Designing a nanobody against a YXWGXW repeat-containing protein

How do you grip a surface made of exposed strand backbone, small hydrophobic side chains and aromatic rings? The backbone needs hydrogen-bond partners, while the side chains need close nonpolar cover. That is the problem posed by our site on a YXWGXW repeat-containing protein from Bacteroidota.

Here is the target: MKKIASFLILLSVLTLGGNKSFGQIIVRVRPARPAVVINRPPAPSPRHVWVDEDWQLSGGRYVWHGGYWTAPPRPGAFYVRGHWRNTRRGSIWVPGHWR

And here is the starting nanobody: QVQLVESGGGLVQAGGSLRLSCAVSGRTSSLNVLGWFRQAPGKEREFVAGILVIDGTTYVADSAKGRFTISRDNAKNSVYLQMDSLKPEDTALYYCAAGRGPGPFSIVDPSDYDYWGQGTQVTVSS

In silico complex, binder last:
Amino acid sequence: MKKIASFLILLSVLTLGGNKSFGQIIVRVRPARPAVVINRPPAPSPRHVWVDEDWQLSGGRYVWHGGYWTAPPRPGAFYVRGHWRNTRRGSIWVPGHWR
Amino acid sequence: QVQLVESGGGLVQAGGSLRLSCAVSGRTSSLNVLGWFRQAPGKEREFVAGILVIDGTTYVADSAKGRFTISRDNAKNSVYLQMDSLKPEDTALYYCAAGRGPGPFSIVDPSDYDYWGQGTQVTVSS
């Protein structure tokens, strides 16, 4: 019983691309953006969207990941920006995605 | 299997300029980000500038805003840090660094960089 559950958990981790965390955690204080200036290059194509804010989990904390171009995975897709969502226990980062 | 070798450090007067170079060799196809960090005596290593391999986006620490520029020459496998209007506070050992792999990359966090050069000293006199 437990070996089957452990195997399924391992397969889920392997399909998510290695050691990087893609989950969400609740933080009592939103992390600060790094004190950097971002120099946006020209869009690689007219369909690209600039993502100015993004966060990813690494080592149990949100790490700044913003400042990059991303392209729609299919014709007609549009980008929904990431944002912080408040809960009673703190904030959760809701990642951007294509819809 | 990536090697980074910095050069171009030295002694310069305040207000002067230096250009640091970083020769990148080995298995470079897996690199995702290239950056410059610095460490002054008694301080932690801090981010100076970074460049994304995929689209060329650059990042410069606010402390170097308008003074430092990172650039990359793909044909020469080199990364440069142009440092203008240097201040005594810029005195430090400057490191070139590289991070690999897909997934999130923290531009400013040294723990997310997998490969490091030996450093080149920059000393700015007042």
């Amino acid at each position: 019983m437990k070996k089957i559950a452990s195997f399924l958990i391992l397969l889920s981790v392997l399909t998510l691309g290695g050691n990087k965390s893609f989950g969400q955690i609740i933080v009592r204080v939103r992390p600060a953006r790094p004190a950097v200036v971002i120099n946006r290059p020209p869009a690689p194509s007219p369909r690209h969207v600039w993502v100015d804010e993004d966060w990813q989990l690494s080592g149990g904390r949100y790490v700044w990941h913003g400042g990059y171009w991303t392209a729609p995975p299919r014709p007609g897709a549009f980008y929904v920006r990431g944002h912080w969502r408040n809960t009673r226990r703190g904030s959760i980062w809701v990642p951007g995605h294509w819809r | 299997q990536v090697q980074l070798v910095e050069s171009g450090g030295g002694l310069v007067q305040a207000g002067g300029s230096l250009r640091l170079s970083c020769a990148v060799s080995g298995r470079t196809s897996s690199l995702n980000v290239l950056g410059w960090f610095r460490q002054a005596p008694g301080k932690e290593r801090e981010f100076v500038a970074g460049i994304l391999v995929i689209d060329g986006t650059t990042y410069v620490a606010d402390s170097a805003k308008g003074r430092f520029t990172i650039s990359r020459d793909n044909a020469k496998n080199s990364v440069y840090l142009q440092m203008d209007s240097l201040k005594p506070e810029d005195t430090a050992l400057y490191y070139c660094a590289a991070g690999r792999g897909p997934g999130p990359f923290s531009i400013v966090d040294p723990s997310d960089y997998d490969y490091w050069g030996q450093g080149t000293q920059v000393t700015v006199s007042s």

All the structures and binding effects we discuss are computed, not measured. Numbering runs sequentially along each chain, without an antibody scheme.

At the start, the binder's Thr58, Val60 and Asp62 pair backbone to backbone with the target's Asn39, Val37 and Ala35, while CDR3 reaches target Val63 and His65. Every swap is made in the binder, on the best design so far, which we call the template.

1. Swapping Pro104 to Gly and Asp109 to Glu compromises predicted affinity. In the template, Pro104 rests on target Gln56 and Asp109 forms a salt bridge with target Arg61. The variant has no reliable placement, so we can only suspect a looser loop or a misplaced charge.

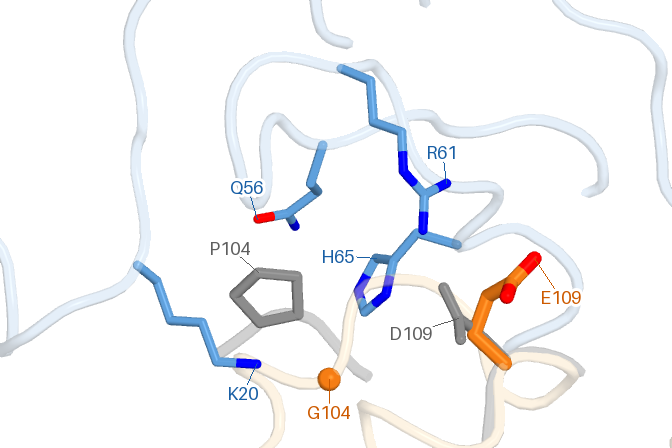
Pro104 to Gly and Asp109 to Glu are laid onto the template's pose, with old side chains gray, new ones orange, and target residues, including Gln56 and Arg61, blue. Throughout, dashed lines are the polar contacts of just the one model drawn; the description keeps to bonds found in a majority of the models.

2. For modelled binding, Thr58 to Ser with Gly103 to Leu is harmful. Thr58 hydrogen-bonds to target Asn39, and Gly103 grazes target His65. No dependable complex emerges. Serine may support the strand less well, or leucine may crowd the loop.

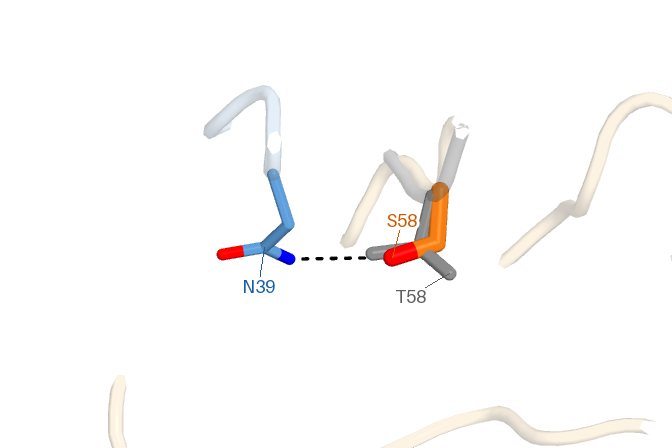
Thr58 to Ser is shown beside target Asn39.

3. Compared with the template, the variant carrying Thr57 to Asp and Gly103 to Glu shows a large loss of predicted affinity. Thr57 lies against target Pro41 and Trp50, a nonpolar spot where burying a charge should be costly. The new contacts are uncertain, however, and either acid could be responsible.

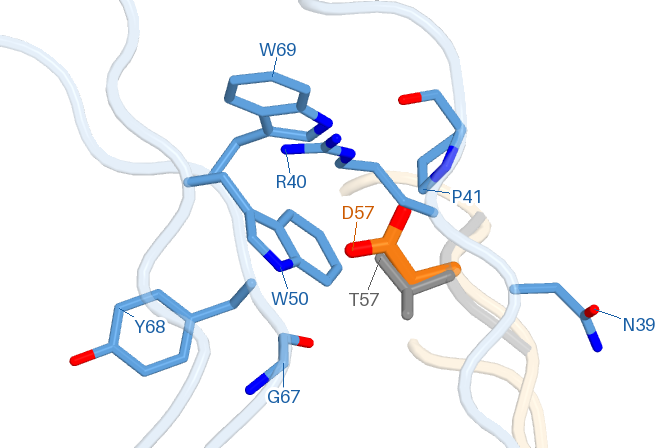
Thr57 to Asp is overlaid on the template's pose near target Pro41 and Trp50.

4. The prediction for Tyr59 to Leu with Pro104 to Leu places it below the template. Tyr59 covers target Ile38 and Gly67 and hydrogen-bonds to the backbone of Gly66 and Gly67. Leucine may be a poor substitute for that flat ring, though we lack a trustworthy structure and the proline is gone too.

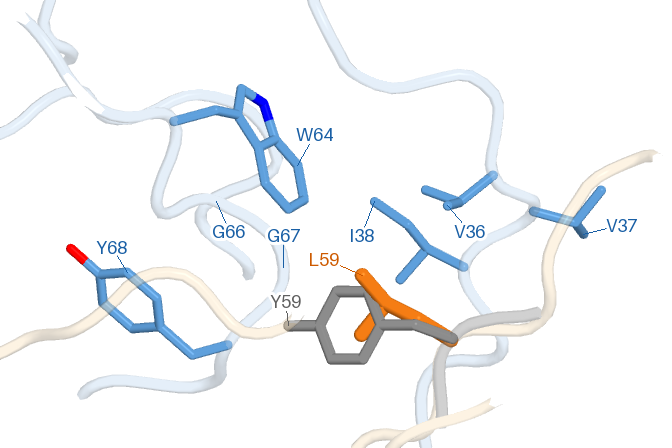
Tyr59 to Leu appears with target Ile38, Gly66 and Gly67.

5. Next we evaluate Leu52 to Ile with Tyr59 to Trp, which badly hurts predicted binding. Leu52 only brushes target Gly67 and Tyr68. Tryptophan may be too large for the tyrosine's place by target Ile38, but the variant's position is too uncertain to tell.

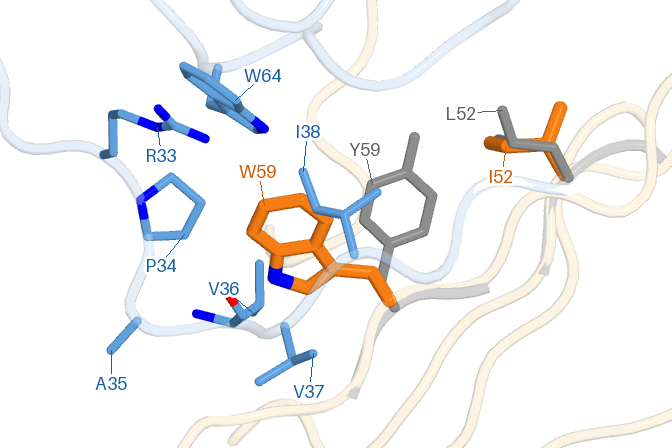
Tyr59 to Trp and Leu52 to Ile are laid onto the template's pose, with target Val37, Ile38 and Trp64.

6. Swapping Tyr59 to Phe and Phe105 to Pro boosts predicted affinity. Phe59 gives up the tyrosine's hydrogen bonds but keeps target Ile38 and Gly67 and adds Trp64, suggesting that a plain ring suits this patch. Position 105 loses its backbone hydrogen bond to target His65. Binder Pro104 now makes one instead and leans on target Tyr68. Both swaps enter the template, and we cannot divide the credit.

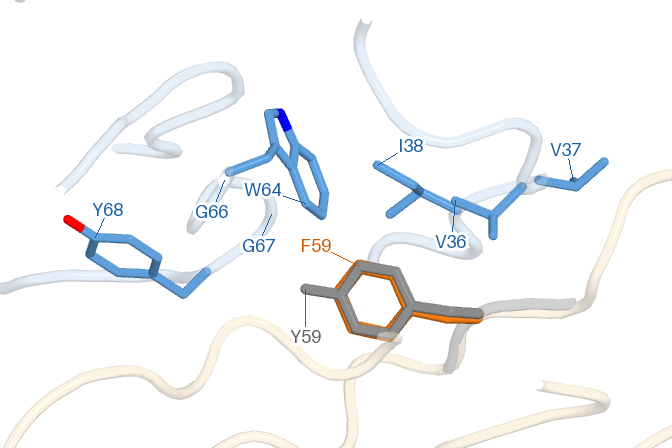
Tyr59 to Phe is shown among target Ile38, Trp64 and Gly67.

7. For computed binding, Asp55 to Ile with Pro104 to Asn is very harmful. Asp55 touches target Trp69 and bonds to its backbone, whereas isoleucine meets Tyr68 instead. Asn104 keeps the bond to target His65 but loses Tyr68. A new hydrogen bond from binder Thr57 to target Gly67 apparently cannot compensate.

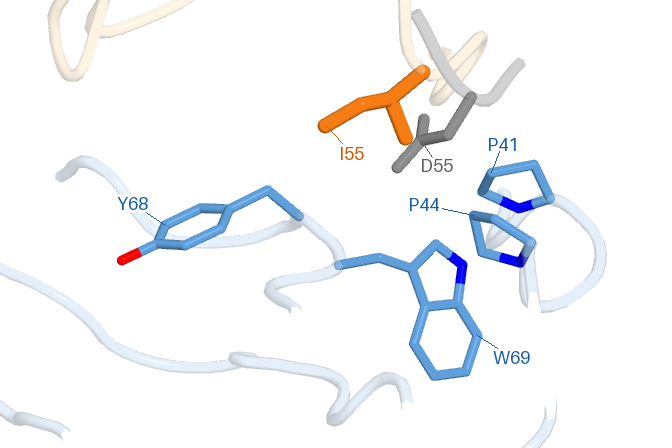
Asp55 to Ile appears beside target Tyr68 and Trp69.

8. Against the template, the variant with Thr57 to Ile and Ser106 to Asn shows a steep drop in expected affinity. Thr57 sits on target Pro41 and Trp50, and Ser106 now on target His65. The variant finds no convincing fit, perhaps because one or both positions have little spare room.

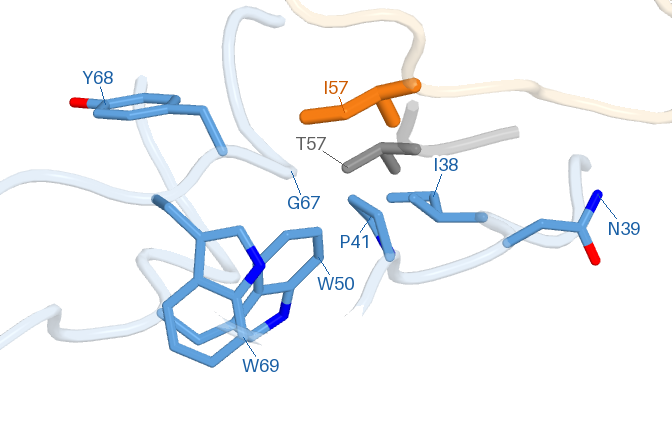
Thr57 to Ile is shown with target Pro41, Trp50 and Gly67.

9. The calculation puts Asp112 to Gly with Asp114 to Ser about level with the template. Neither CDR3 position holds a steady target contact before or after, which may explain the indifference. Binder Val108 picks up target Val36, but the template stays as it is.

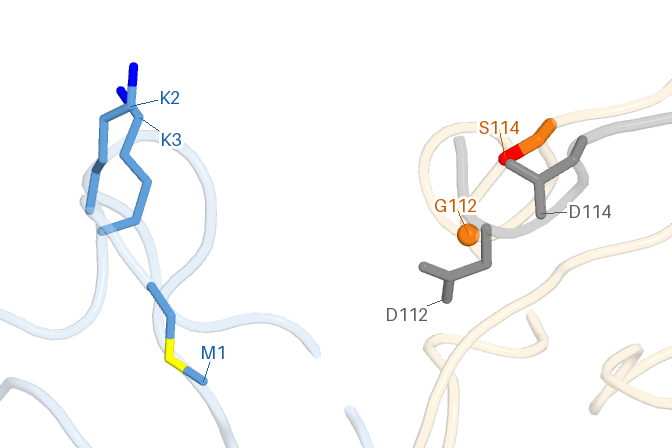
Asp112 to Gly and Asp114 to Ser are drawn with target Met1, Lys2 and Lys3.

10. We turn to Phe59 to Lys with Pro104 to Gly, which severely hurts modelled binding. This removes the ring against target Ile38 and Trp64 and the proline against target Tyr68. No reliable arrangement results. A charge in a hydrophobic patch and a floppier loop are both plausible causes.

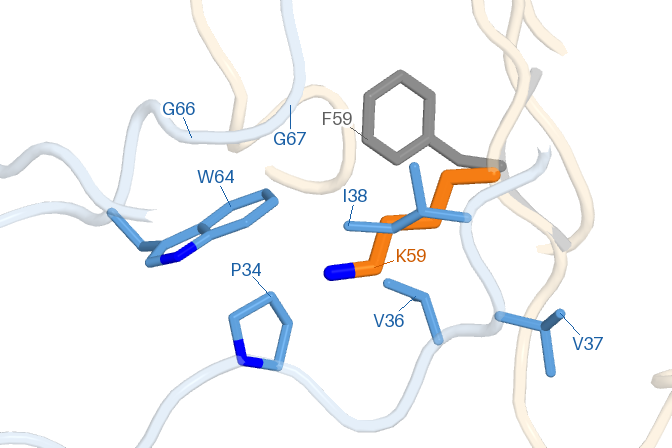
Phe59 to Lys is overlaid on the template's pose near target Ile38 and Trp64.

11. Swapping Asp55 to Tyr and Ser106 to Ala raises predicted affinity. Tyr55 loses the bond to the target's Trp69 backbone, but spreads across Pro44, His48 and Trp69 and hydrogen-bonds to His48. Ala106 stays against target His65, and binder Thr57 gains a bond to the backbone of target Gly67. The broader aromatic contact is an attractive explanation, though the swaps come together. Both join the template.

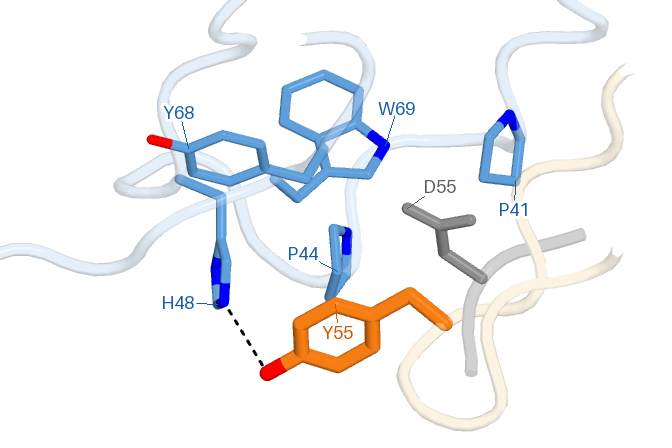
Asp55 to Tyr appears among target Pro44, His48 and Trp69.

12. For predicted binding, Leu52 to Met with Tyr55 to Phe is harmful. Phe55 keeps target Pro44 and Trp69 but, lacking the hydroxyl, loses His48. Position 52 trades target Tyr68 for Gly67. The hydroxyl probably matters, although this variant does not isolate it.

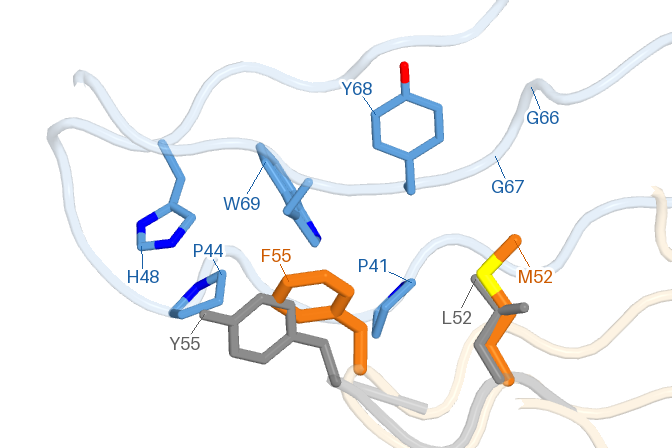
Tyr55 to Phe and Leu52 to Met are shown with target His48, Gly67, Tyr68 and Trp69.

13. Relative to the template, the variant carrying Val33 to Ala and Asp114 to Gln shows a gain in computed affinity. Neither position, in CDR1 and CDR3 respectively, touches the target consistently before or after, so the contacts do not explain this. We carry both swaps forward.

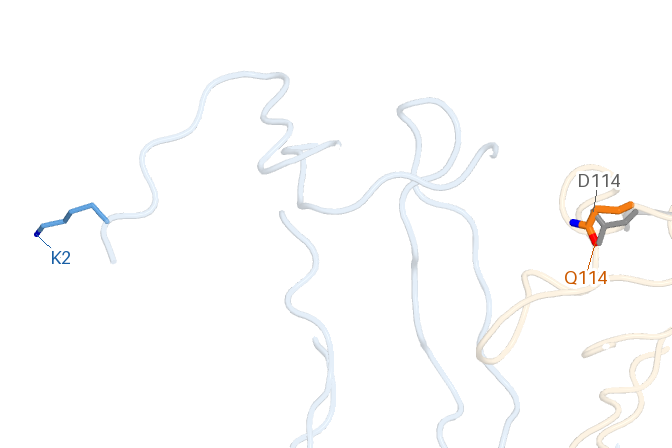
Asp114 to Gln is drawn with target Lys2.

14. Modelling places Tyr55 to Leu with Ala106 to Gly far below the template. Leu55 meets target Tyr68 in place of Pro44, His48 and Trp69, while position 106 remains a glancing contact. Binder Leu52, Thr57 and Phe59 also lose their respective contacts with target Tyr68, Trp50 and Trp64, suggesting that CDR2 loosens as a whole.

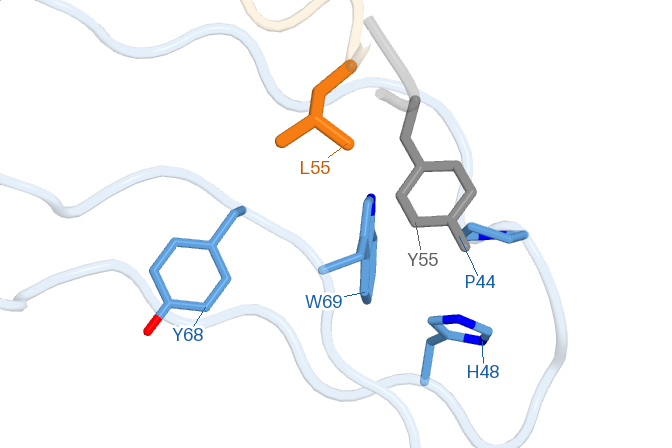
Tyr55 to Leu appears with target Pro44, His48, Tyr68 and Trp69.

15. Now we evaluate Pro104 to Ser with Ala106 to Tyr, which greatly hurts predicted binding. Tyr106 lies more fully on target Val63 and His65. Ser104 keeps target Tyr68 but drops the backbone bond to His65, and binder Leu52 comes off Tyr68. Added bulk may come at the expense of loop geometry.

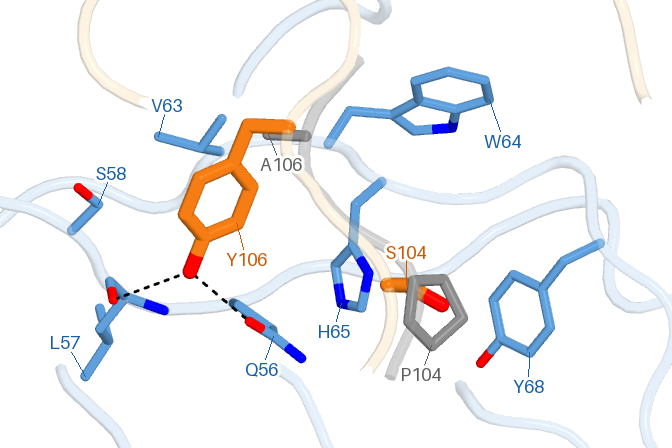
Ala106 to Tyr and Pro104 to Ser are shown near target Val63, His65 and Tyr68.

16. Swapping Ala106 to Val and Asp109 to Glu lowers expected affinity. Valine presses on target Val63 and His65, which alanine only skims, and Glu109 keeps target Val63 while adding a salt bridge to Arg61. These added contacts do not account for the decline.

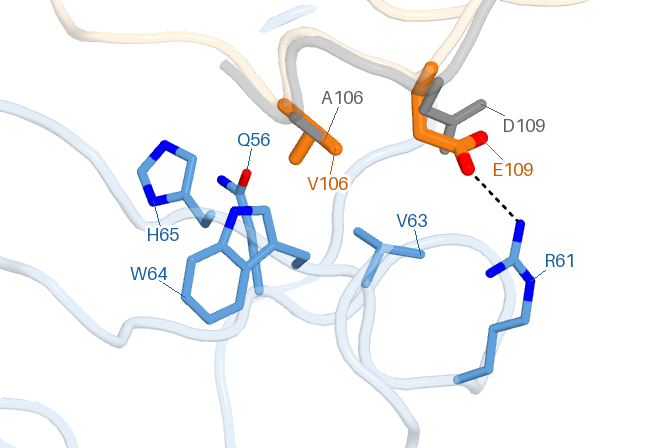
Ala106 to Val and Asp109 to Glu appear beside target Arg61, Val63 and His65.

17. For modelled binding, Ala106 to Val with Ile107 to Thr is very harmful. Val106 settles on target His65, and position 107, previously without a steady contact, now grazes it. The binder shifts: its Asp112 bonds to His65, its Pro104 loses that bond, and its Thr57 leaves target Trp50. Both variants with Val106 fall short, which casts suspicion on the valine without isolating it.

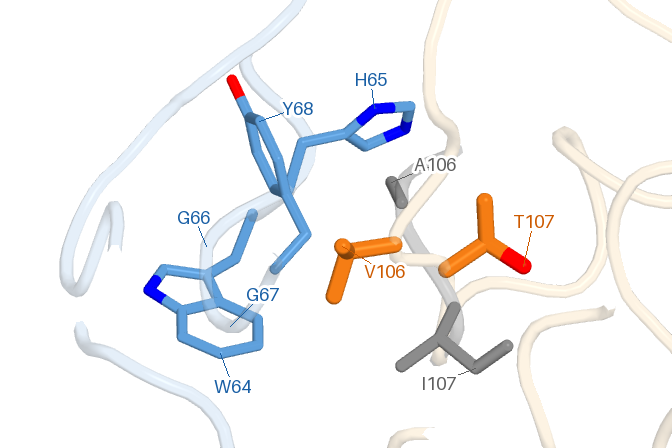
Ala106 to Val and Ile107 to Thr are shown near target Trp64 and His65, with the old binder laid onto the new pose.

18. Compared with the template, the variant with Pro104 to Lys and Pro105 to Leu shows a loss of predicted affinity. Lys104 forms a salt bridge with target Asp54 and lies along His65 and Tyr68, but the backbone bond to His65 disappears. Position 105 still only brushes the target, and binder Leu52 loses target Tyr68. The prolines' hold on loop shape may be worth more than the new charge pair.

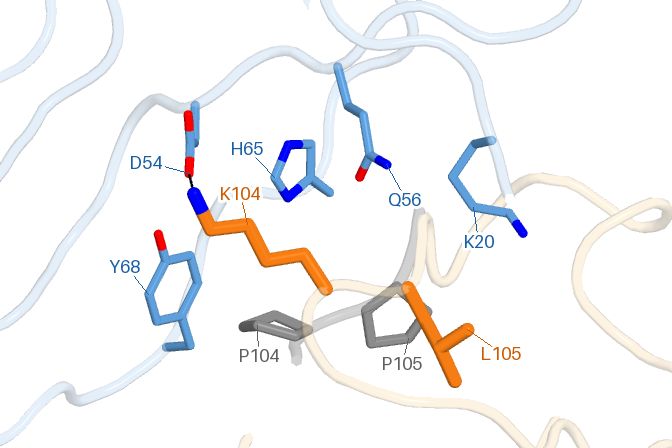
Pro104 to Lys and Pro105 to Leu are drawn with target Asp54, His65 and Tyr68.

The best design overall is therefore variant 13, predicted to bind far better than the start. It carries Val33 to Ala, Asp55 to Tyr, Tyr59 to Phe, Phe105 to Pro, Ser106 to Ala and Asp114 to Gln, and its interface is modelled with confidence.

Here is its sequence: QVQLVESGGGLVQAGGSLRLSCAVSGRTSSLNALGWFRQAPGKEREFVAGILVIYGTTFVADSAKGRFTISRDNAKNSVYLQMDSLKPEDTALYYCAAGRGPGPPAIVDPSDYQYWGQGTQVTVSS

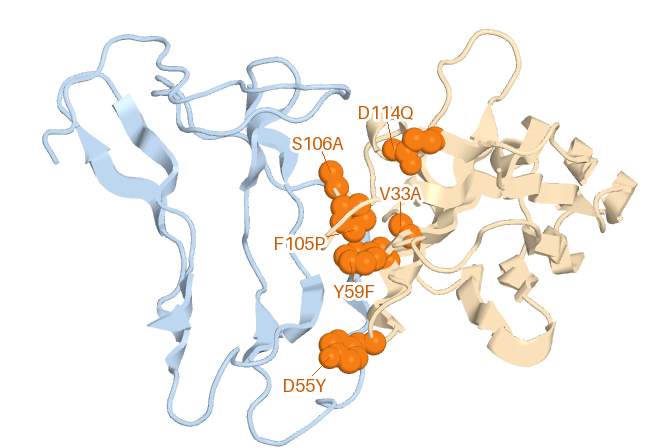
The whole final complex shows the target in pale blue and the binder in pale orange, with side chains that differ from the start as orange spheres.

So what does this target want? The predictions favor a binder that pairs with the target's exposed backbone through Thr58, Val60 and Asp62, supported by framework Phe47 and Lys65 against target Val36 and Val37. In CDR2, they favor a hydroxyl-bearing ring at 55 to reach target His48, a small threonine at 57, a plain phenyl ring at 59, and leucine retained at 52. In CDR3, they favor prolines at 104 and 105, with the backbone of 104 bonded to target His65, and a small alanine at 106.

They argue against charge at 57 or 59, aliphatic residues at 55, bulk at 106 and replacing Pro104. Because the swaps come in pairs, each preference is an inference. Across these predictions, an extra salt bridge is no guarantee of improvement, and the best design combines backbone hydrogen bonds with close cover of the target's rings.